Interviewer: The target is a DUF7352 domain-containing protein, with this sequence: MSKILKHYIMPSADVQHIEVPIGSQLISVIEQRDCIVVYALVDDPDREKEKVPVMCVGTGWDIKVPDDHYILRLIGTVKVGELVWHVLELQDINELPF

The starting nanobody, numbered sequentially along its chain, is: QVQLVETGGGLVQTGGSLRLSCKASGRTSNIVLSGWFRQAPGKERDFVAKILKSGSKTTYADSVKGRFTISRDNASNMVYLLMNNLKPEDTAVYYCAAIAVRPGRGGIFDPTDYWGQGTQVTVSS

Computed backbone of the complex, before any changes:
Amino acid sequence: MSKILKHYIMPSADVQHIEVPIGSQLISVIEQRDCIVVYALVDDPDREKEKVPVMCVGTGWDIKVPDDHYILRLIGTVKVGELVWHVLELQDINELPF
Amino acid sequence: QVQLVETGGGLVQTGGSLRLSCKASGRTSNIVLSGWFRQAPGKERDFVAKILKSGSKTTYADSVKGRFTISRDNASNMVYLLMNNLKPEDTAVYYCAAIAVRPGRGGIFDPTDYWGQGTQVTVSS
């Protein structure tokens, strides 16, 4: 049975990881009480967890993606106070079928 | 689009050395990973080696570790496979491969793999 669960993240120049059951999708981001919240659609909450790499960066920042990752998609953009944050899902290149 | 062309194959004696070259052209800035595969007659295509675009990490199949070296020159869009101490079982068609990432619809960056035509390496007794 699918569920939508929330995960807190913070702005950072570094990669962060969101732990979700394998096969889960990061679907949206909002501001909630001055926090940045990422929502995940979880298909099977009992499945083994994986670490999904993300970045949460400000408009105009130099974005330093690790050389073994690339930007997979934009999850969303959120305003917290006067500042705007962009949450990006990354893909570990070593996990690609090659 | 990315095009890959291999050169440097040929006939070599057991214990010899050979260097394969792979020239990438087209949208080469989209490449994130390059590698070499080989296919012997009657067998499936096997992984040989791979290298990140940055050159910071290389990975080898166990059967070639210590004998083969993958490298790259990003200024010339070249990827190399130096093959030392060649054995008859290294005989195969060697393929250059690359994974490139292009923007997809809806902001999804889908990976696409590209392959060269192959170059024959024959190792004689």

Designer: The structures here are modeled, so every effect on binding is a prediction rather than a measurement.

Interviewer: What does p.Ser54Tyr + p.Ala98Gly do to the nanobody?

Designer: Predicted binding is weaker, with no reliable pose. In CDR2, Ser54 hydrogen-bonds to target Asp67, while CDR3's Ala98 only grazes target Phe98. Tyrosine may hold its hydroxyl too far out, and glycine may loosen CDR3. The starting sequence remains the working design.

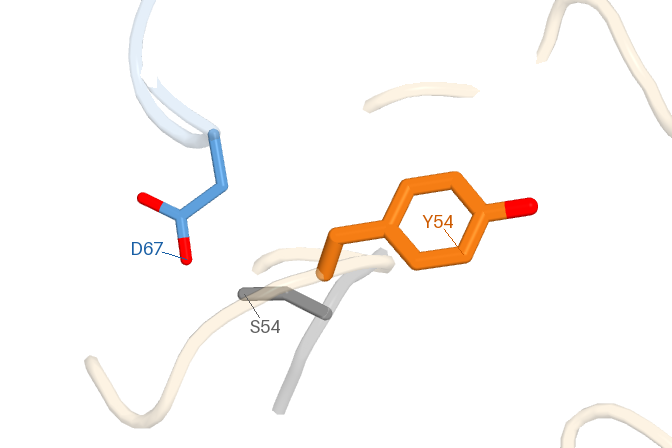
The p.Ser54Tyr edit near target Asp67, with the variant laid onto the earlier pose, the old side chain gray, the new one orange and the target blue. Dashes in these pictures mark polar contacts in a single prediction; some don't hold up in repeat predictions, and the text doesn't count them.

Interviewer: And p.Ser34Met + p.Ile99Met?

Designer: The pair weakens predicted binding and leaves the pose uncertain. Ser34 in CDR1 brushes target Phe98, and Ile99 in CDR3 rests against target Leu96 and Phe98. Methionine is also hydrophobic, but its long, flexible chain may fit this patch less well.

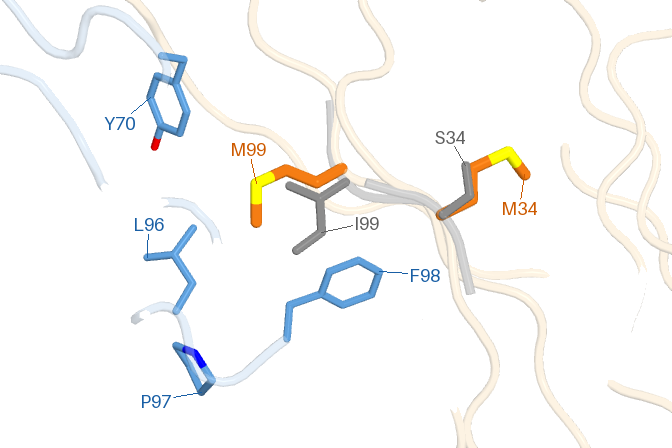
The p.Ile99Met and p.Ser34Met edits with target Tyr70, Leu96, Pro97 and Phe98.

Interviewer: What about p.Gly35Thr + p.Ile99Val + p.Gly107Asp?

Designer: Binding is predicted to be weaker, and no placement is convincing. Gly35 in CDR1 lies just beside target Phe98, and Gly107 in CDR3 skims the target strand from Leu72 to Leu74. Added bulk, added charge or the shorter side chain at 99 could each be responsible.

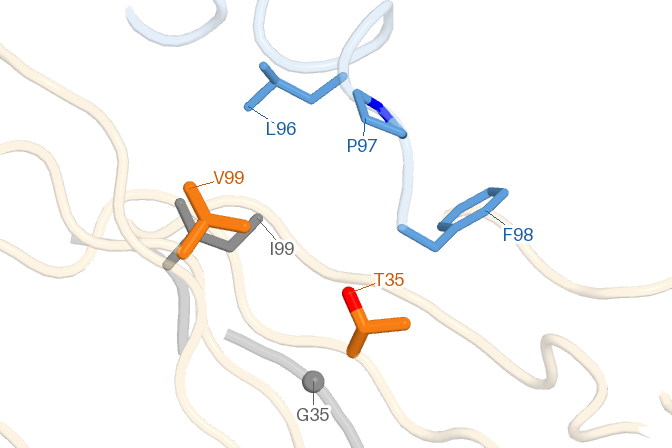
The p.Ile99Val and p.Gly35Thr edits with target Leu96, Pro97 and Phe98.

Interviewer: How does p.Ser56Arg + p.Ile99Val fare?

Designer: It comes out weaker in the prediction, without a dependable pose. Arginine might seem to suit target Asp67, but CDR2's Ser56 already hydrogen-bonds to it at short range. Valine also takes a carbon away from the contact with target Leu96 and Phe98.

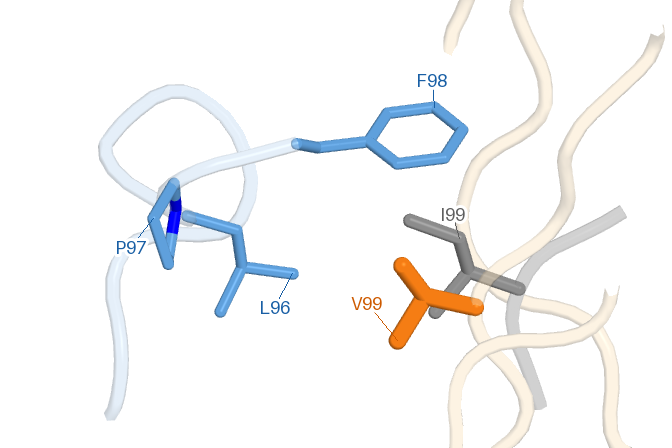
The p.Ile99Val edit with target Leu96, Pro97 and Phe98.

Interviewer: What happens with p.Lys53Gly + p.Gly107Phe + p.Asp113Trp?

Designer: Predicted binding is stronger, and this becomes the working design. Where Gly107 only skimmed the strand, Phe107 lies against target Leu74 and forms a backbone-to-backbone hydrogen bond with it. Asp113 in CDR3 had no lasting contact, whereas Trp113 rests on target Pro97 and hydrogen-bonds to its backbone. Aromatic rings suit such nonpolar partners, though the credit belongs to the set. Position 53 in CDR2 makes no stable contact either way.

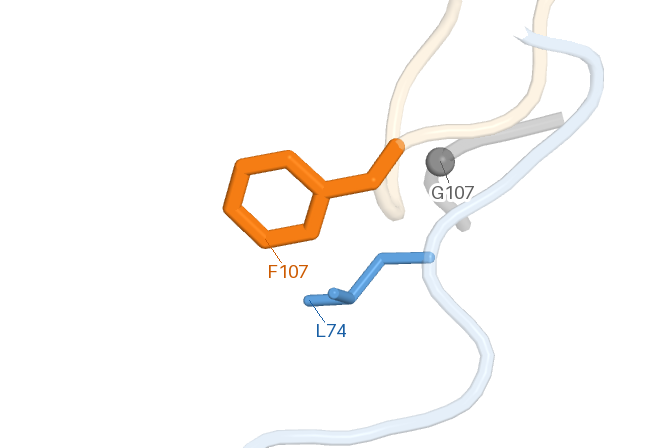
The p.Gly107Phe edit beside target Leu74.

Interviewer: On that background, what does p.Ser54Thr + p.Phe109Trp give?

Designer: Weaker predicted binding, so neither edit stays. Thr54 still touches target Asp67 but loses the hydrogen bond. In CDR3, Trp109 keeps phenylalanine's contacts with target Tyr70, Ile71 and Leu72, including the backbone bond to Leu72, and adds Arg73. The lost hydrogen bond may outweigh that extra reach.

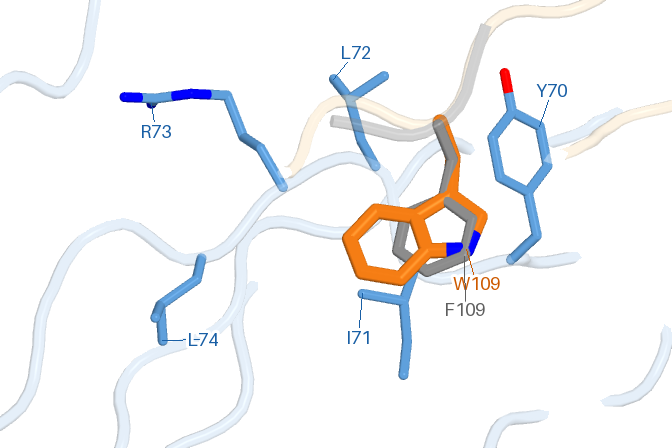
The p.Phe109Trp edit with target residues Tyr70 through Leu74.

Interviewer: And p.Arg105Pro + p.Ile108Thr?

Designer: This pair strengthens predicted binding and joins the working design. Both sit in CDR3. Ile108 has been only brushing target Leu72 and Arg73, while Thr108 settles against Arg73, a plausible neighbor for a small polar group. Position 105 has no lasting contact before or after, but proline may stiffen the loop.

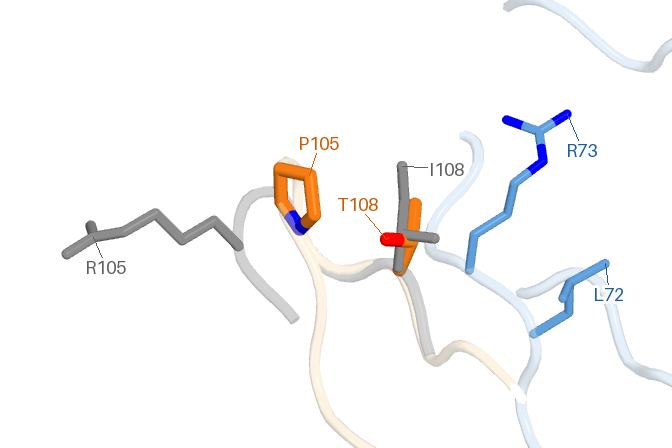
The p.Ile108Thr and p.Arg105Pro edits with target Leu72 and Arg73.

Interviewer: What comes of p.Arg102Phe + p.Asp110Ile?

Designer: Modeled binding is stronger, and both edits are carried forward. Two charged CDR3 residues become hydrophobic, but neither position holds a stable target contact before or after, so the contacts don't explain the gain.

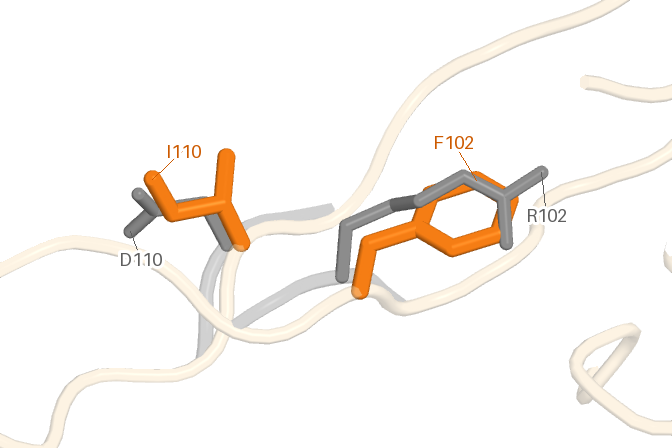
The p.Arg102Phe and p.Asp110Ile edits, with no target residue close enough to draw.

Interviewer: How about p.Leu33Gly + p.Gly35Leu + p.Leu52Thr?

Designer: Predicted binding is far weaker, with no trustworthy pose. In the working design, CDR1's Leu33 touches target Ile93, in a helix, and Phe98. CDR2's Leu52 spans target Asp67, Asp68 and Ile93. Shrinking both leucines probably strips away nonpolar cover, while leucine at 35 may crowd target Phe98.

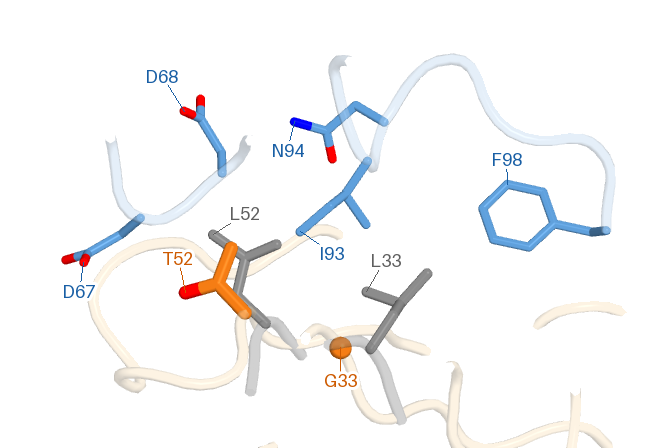
The p.Leu52Thr and p.Leu33Gly edits with target Asp67, Asp68, Ile93, Asn94 and Phe98.

Interviewer: What does p.Val32Glu + p.Pro111Val do?

Designer: It makes predicted binding much weaker and the pose unreliable. Val32 in CDR1 leans on target Ile93, an unlikely partner for a charged glutamate. Pro111 only grazes target Tyr70 and Leu96, but its ring may help shape CDR3.

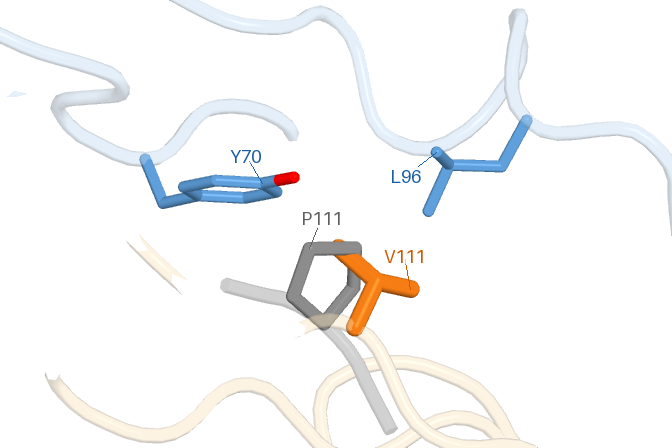
The p.Pro111Val edit with target Tyr70 and Leu96.

Interviewer: And p.Gly35Ala + p.Ile99Thr?

Designer: Binding is expected to be far weaker. Thr99 keeps only a faint touch on target Leu96 and Phe98, and Ala35 lacks even glycine's slight contact. The binder's Trp113 and Trp115 now meet target Phe98, but its Lys50 loses that residue, and Trp113 loses its hydrogen bond to target Pro97. A smaller, polar residue at 99 may let the target's tail shift, though the alanine could contribute.

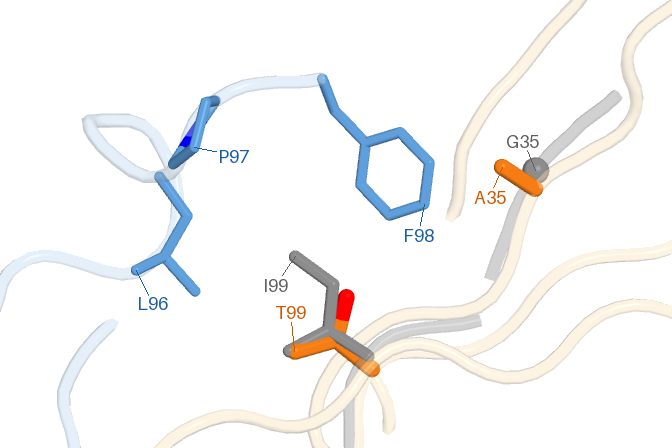
The p.Ile99Thr and p.Gly35Ala edits with target Leu96, Pro97 and Phe98.

Interviewer: What about p.Gly53Arg + p.Phe107Gly + p.Trp113Glu?

Designer: The prediction is weaker binding. Gly107 keeps the backbone bond to target Leu74 but has no ring to lay against it. Glu113 touches target Pro97 without tryptophan's hydrogen bond, and Arg53 finds no lasting partner. The binder gains a hydrogen bond from Lys50 to the backbone of target Phe98 and a contact from Ile99 to target Pro97, apparently too little to compensate.

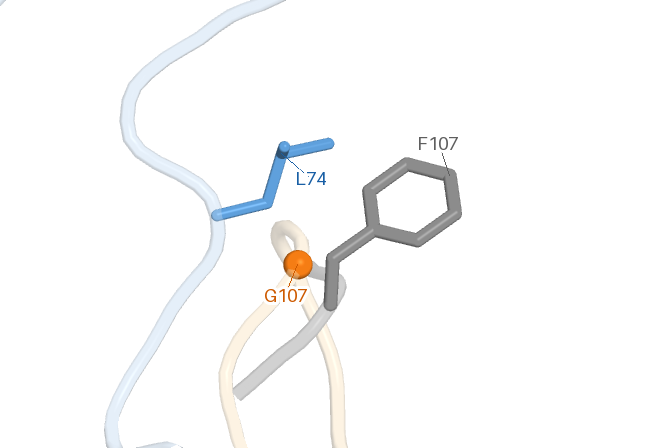
The p.Phe107Gly edit beside target Leu74.

Interviewer: And p.Lys57Ser + p.Phe107Gly + p.Trp113Glu?

Designer: Weaker binding is predicted here too. Gly107 now loses the backbone bond as well, Glu113 hardly reaches target Pro97, and CDR2's position 57 gives up a light touch on target Asn94. Thr108 shifts from target Arg73 to Leu72, and Phe109 lets go of target Ile71. Both designs that remove the two aromatics fall behind, suggesting that at least one ring matters.

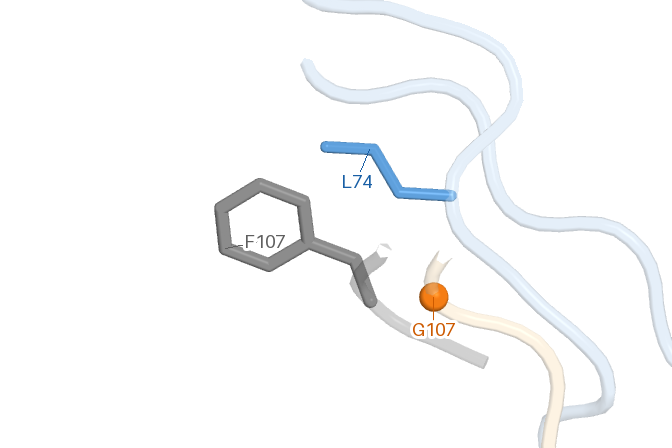
The p.Phe107Gly edit of this design, with target Leu74.

Interviewer: How does p.Lys50Trp + p.Ser54Arg + p.Ile99Trp turn out?

Designer: Predicted binding is much weaker, and the model finds no convincing arrangement. Lys50 in CDR2 and Ile99 both already touch target Phe98, so two tryptophans may overfill that space. Arginine also replaces the short hydroxyl that bonds to target Asp67.

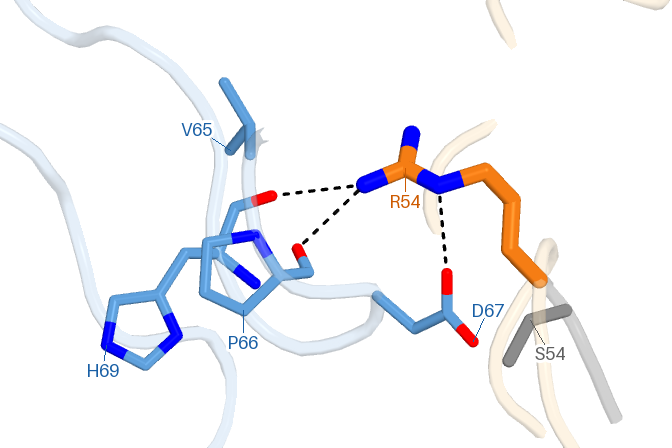
The p.Ser54Arg edit with target Val65, Pro66, Asp67 and His69.

Interviewer: What does p.Ser56Thr + p.Phe109Val give?

Designer: Computed binding is weaker. Thr56 keeps the hydrogen bond to target Asp67 and adds close contact with it. Val109 holds on to target Tyr70 and Leu72, backbone bond included, but misses Ile71. That reduced coverage of the strand is the likelier cost.

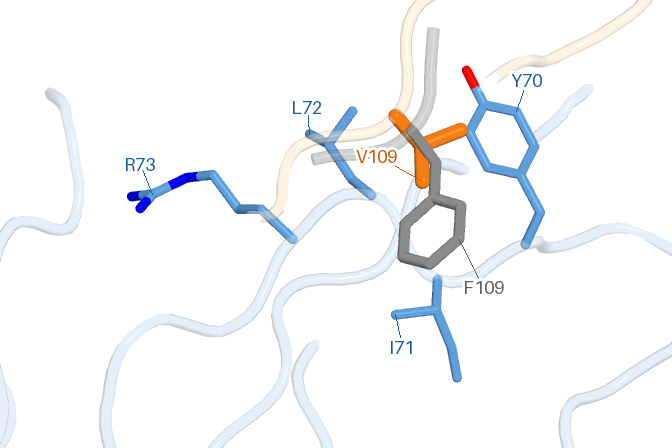
The p.Phe109Val edit with target Tyr70, Ile71, Leu72 and Arg73.

Interviewer: And p.Ile31Thr + p.Val32Leu?

Designer: Predicted binding is essentially unchanged, so the working design stands. Leu32 keeps valine's contact with target Ile93 and reaches target Tyr70, which the binder's Pro111 now also meets more closely. Position 31 in CDR1 has no stable contact in either form. A slightly larger hydrophobe seems tolerated at 32, but the added contacts bring no clear gain.

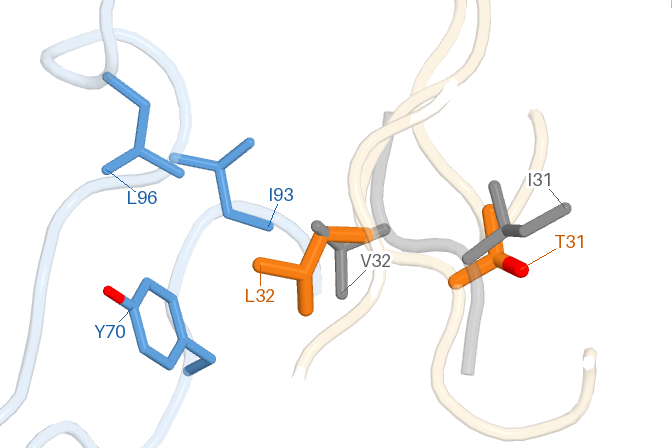
The p.Val32Leu and p.Ile31Thr edits with target Tyr70, Ile93 and Leu96.

Interviewer: What about p.Gly35Glu + p.Ser56Ala?

Designer: Modeled binding is far weaker, and the pose is in doubt. Alanine has no hydroxyl to offer target Asp67, and glutamate brings bulk and charge close to target Phe98. Every replacement for Gly35 so far accompanies a loss, hinting at little room there, though none comes alone.

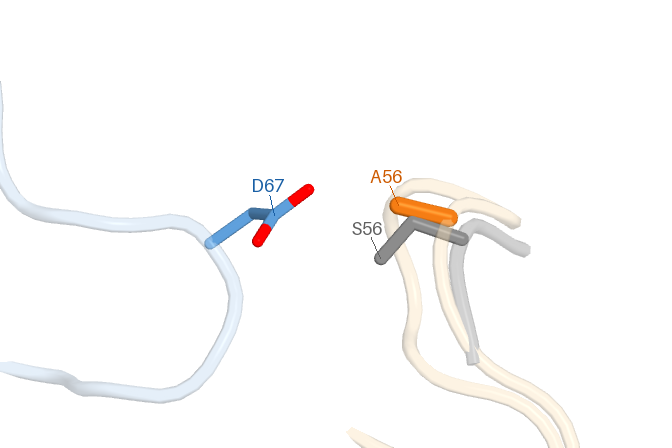
The p.Ser56Ala edit beside target Asp67.

Interviewer: How does p.Leu52Ser + p.Lys57Ser do?

Designer: Much weaker binding is predicted. Leu52 bridges target Asp67, Asp68 and Ile93, whereas Ser52 merely brushes Asp68. Position 57 trades a faint touch on target Asn94 for one on Asp68, and Ser54 sits less snugly against target Asp67. Leucine's bulk probably helps seat CDR2.

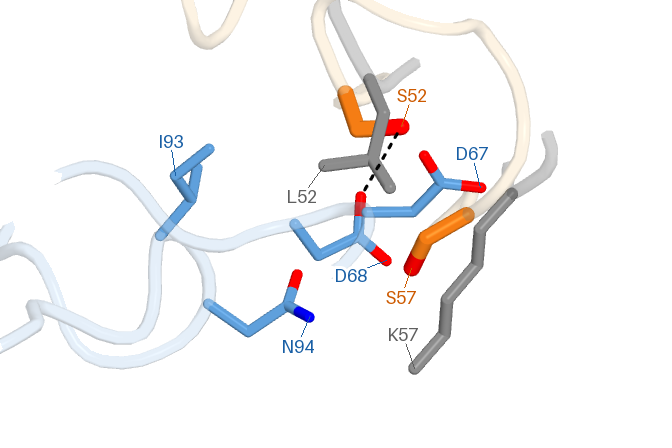
The p.Leu52Ser and p.Lys57Ser edits with target Asp67, Asp68, Ile93 and Asn94.

Interviewer: And p.Ser56Phe + p.Pro111Ala?

Designer: Predicted binding becomes far weaker. Phe56 makes no lasting contact, and the unedited Ser54 also loses its hold on target Asp67, so both serine hydrogen bonds disappear. Ala111 still grazes target Tyr70 but no longer Leu96. Releasing the aspartate seems the main cost, although losing the proline may also matter.

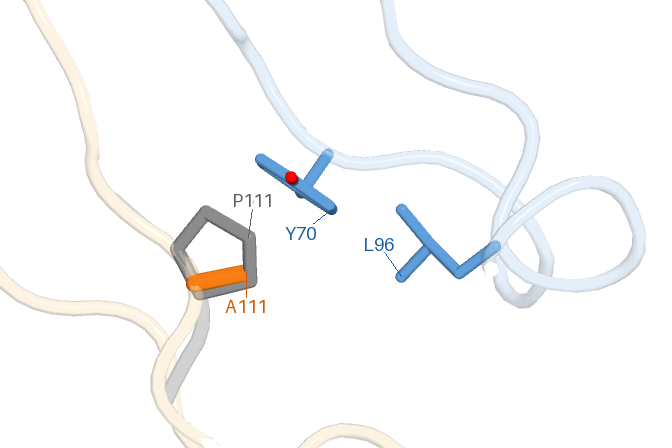
The p.Pro111Ala edit with target Tyr70 and Leu96.

Interviewer: Which design is best overall?

Designer: The working design, carrying p.Lys53Gly + p.Arg102Phe + p.Arg105Pro + p.Gly107Phe + p.Ile108Thr + p.Asp110Ile + p.Asp113Trp. Its predicted binding is far stronger than the starting nanobody's, and its interface is modeled with confidence.

Its sequence is: QVQLVETGGGLVQTGGSLRLSCKASGRTSNIVLSGWFRQAPGKERDFVAKILGSGSKTTYADSVKGRFTISRDNASNMVYLLMNNLKPEDTAVYYCAAIAVFPGPGFTFIPTWYWGQGTQVTVSS

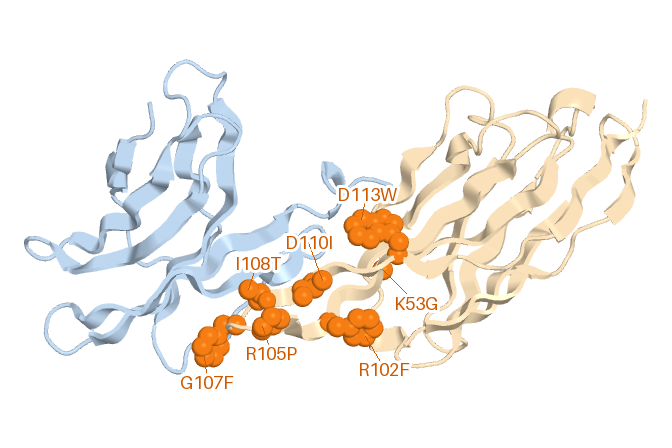
The whole final complex, with the target pale blue, the binder pale orange and the side chains that differ from the start as orange spheres.

Interviewer: What does this target want from a binder?

Designer: The predictions favor a close, mostly nonpolar fit around the target's tail, Leu96 to Phe98. The binder's Leu33, framework Phe37, Lys50, Ala97 and Ile99 surround target Phe98, while Trp113 covers target Pro97 and bonds to its backbone. Medium-sized hydrophobes at binder positions 32, 33 and 52 suit target Ile93.

Along the target strand from Tyr70 to Leu74, they favor phenylalanines at binder positions 107 and 109, each with a backbone hydrogen bond, supported by Val101 and Thr108. At target Asp67, they favor short hydroxyl side chains: serine at 54, and serine or perhaps threonine at 56.

Because the edits come in groups, the cautions are inferences. The predictions argue against enlarging Gly35, replacing Ile99 or Pro111, shrinking Leu33 or Leu52, placing a charge at 32, removing both aromatics at 107 and 113, or putting bulky side chains in place of the two serines that hold target Asp67.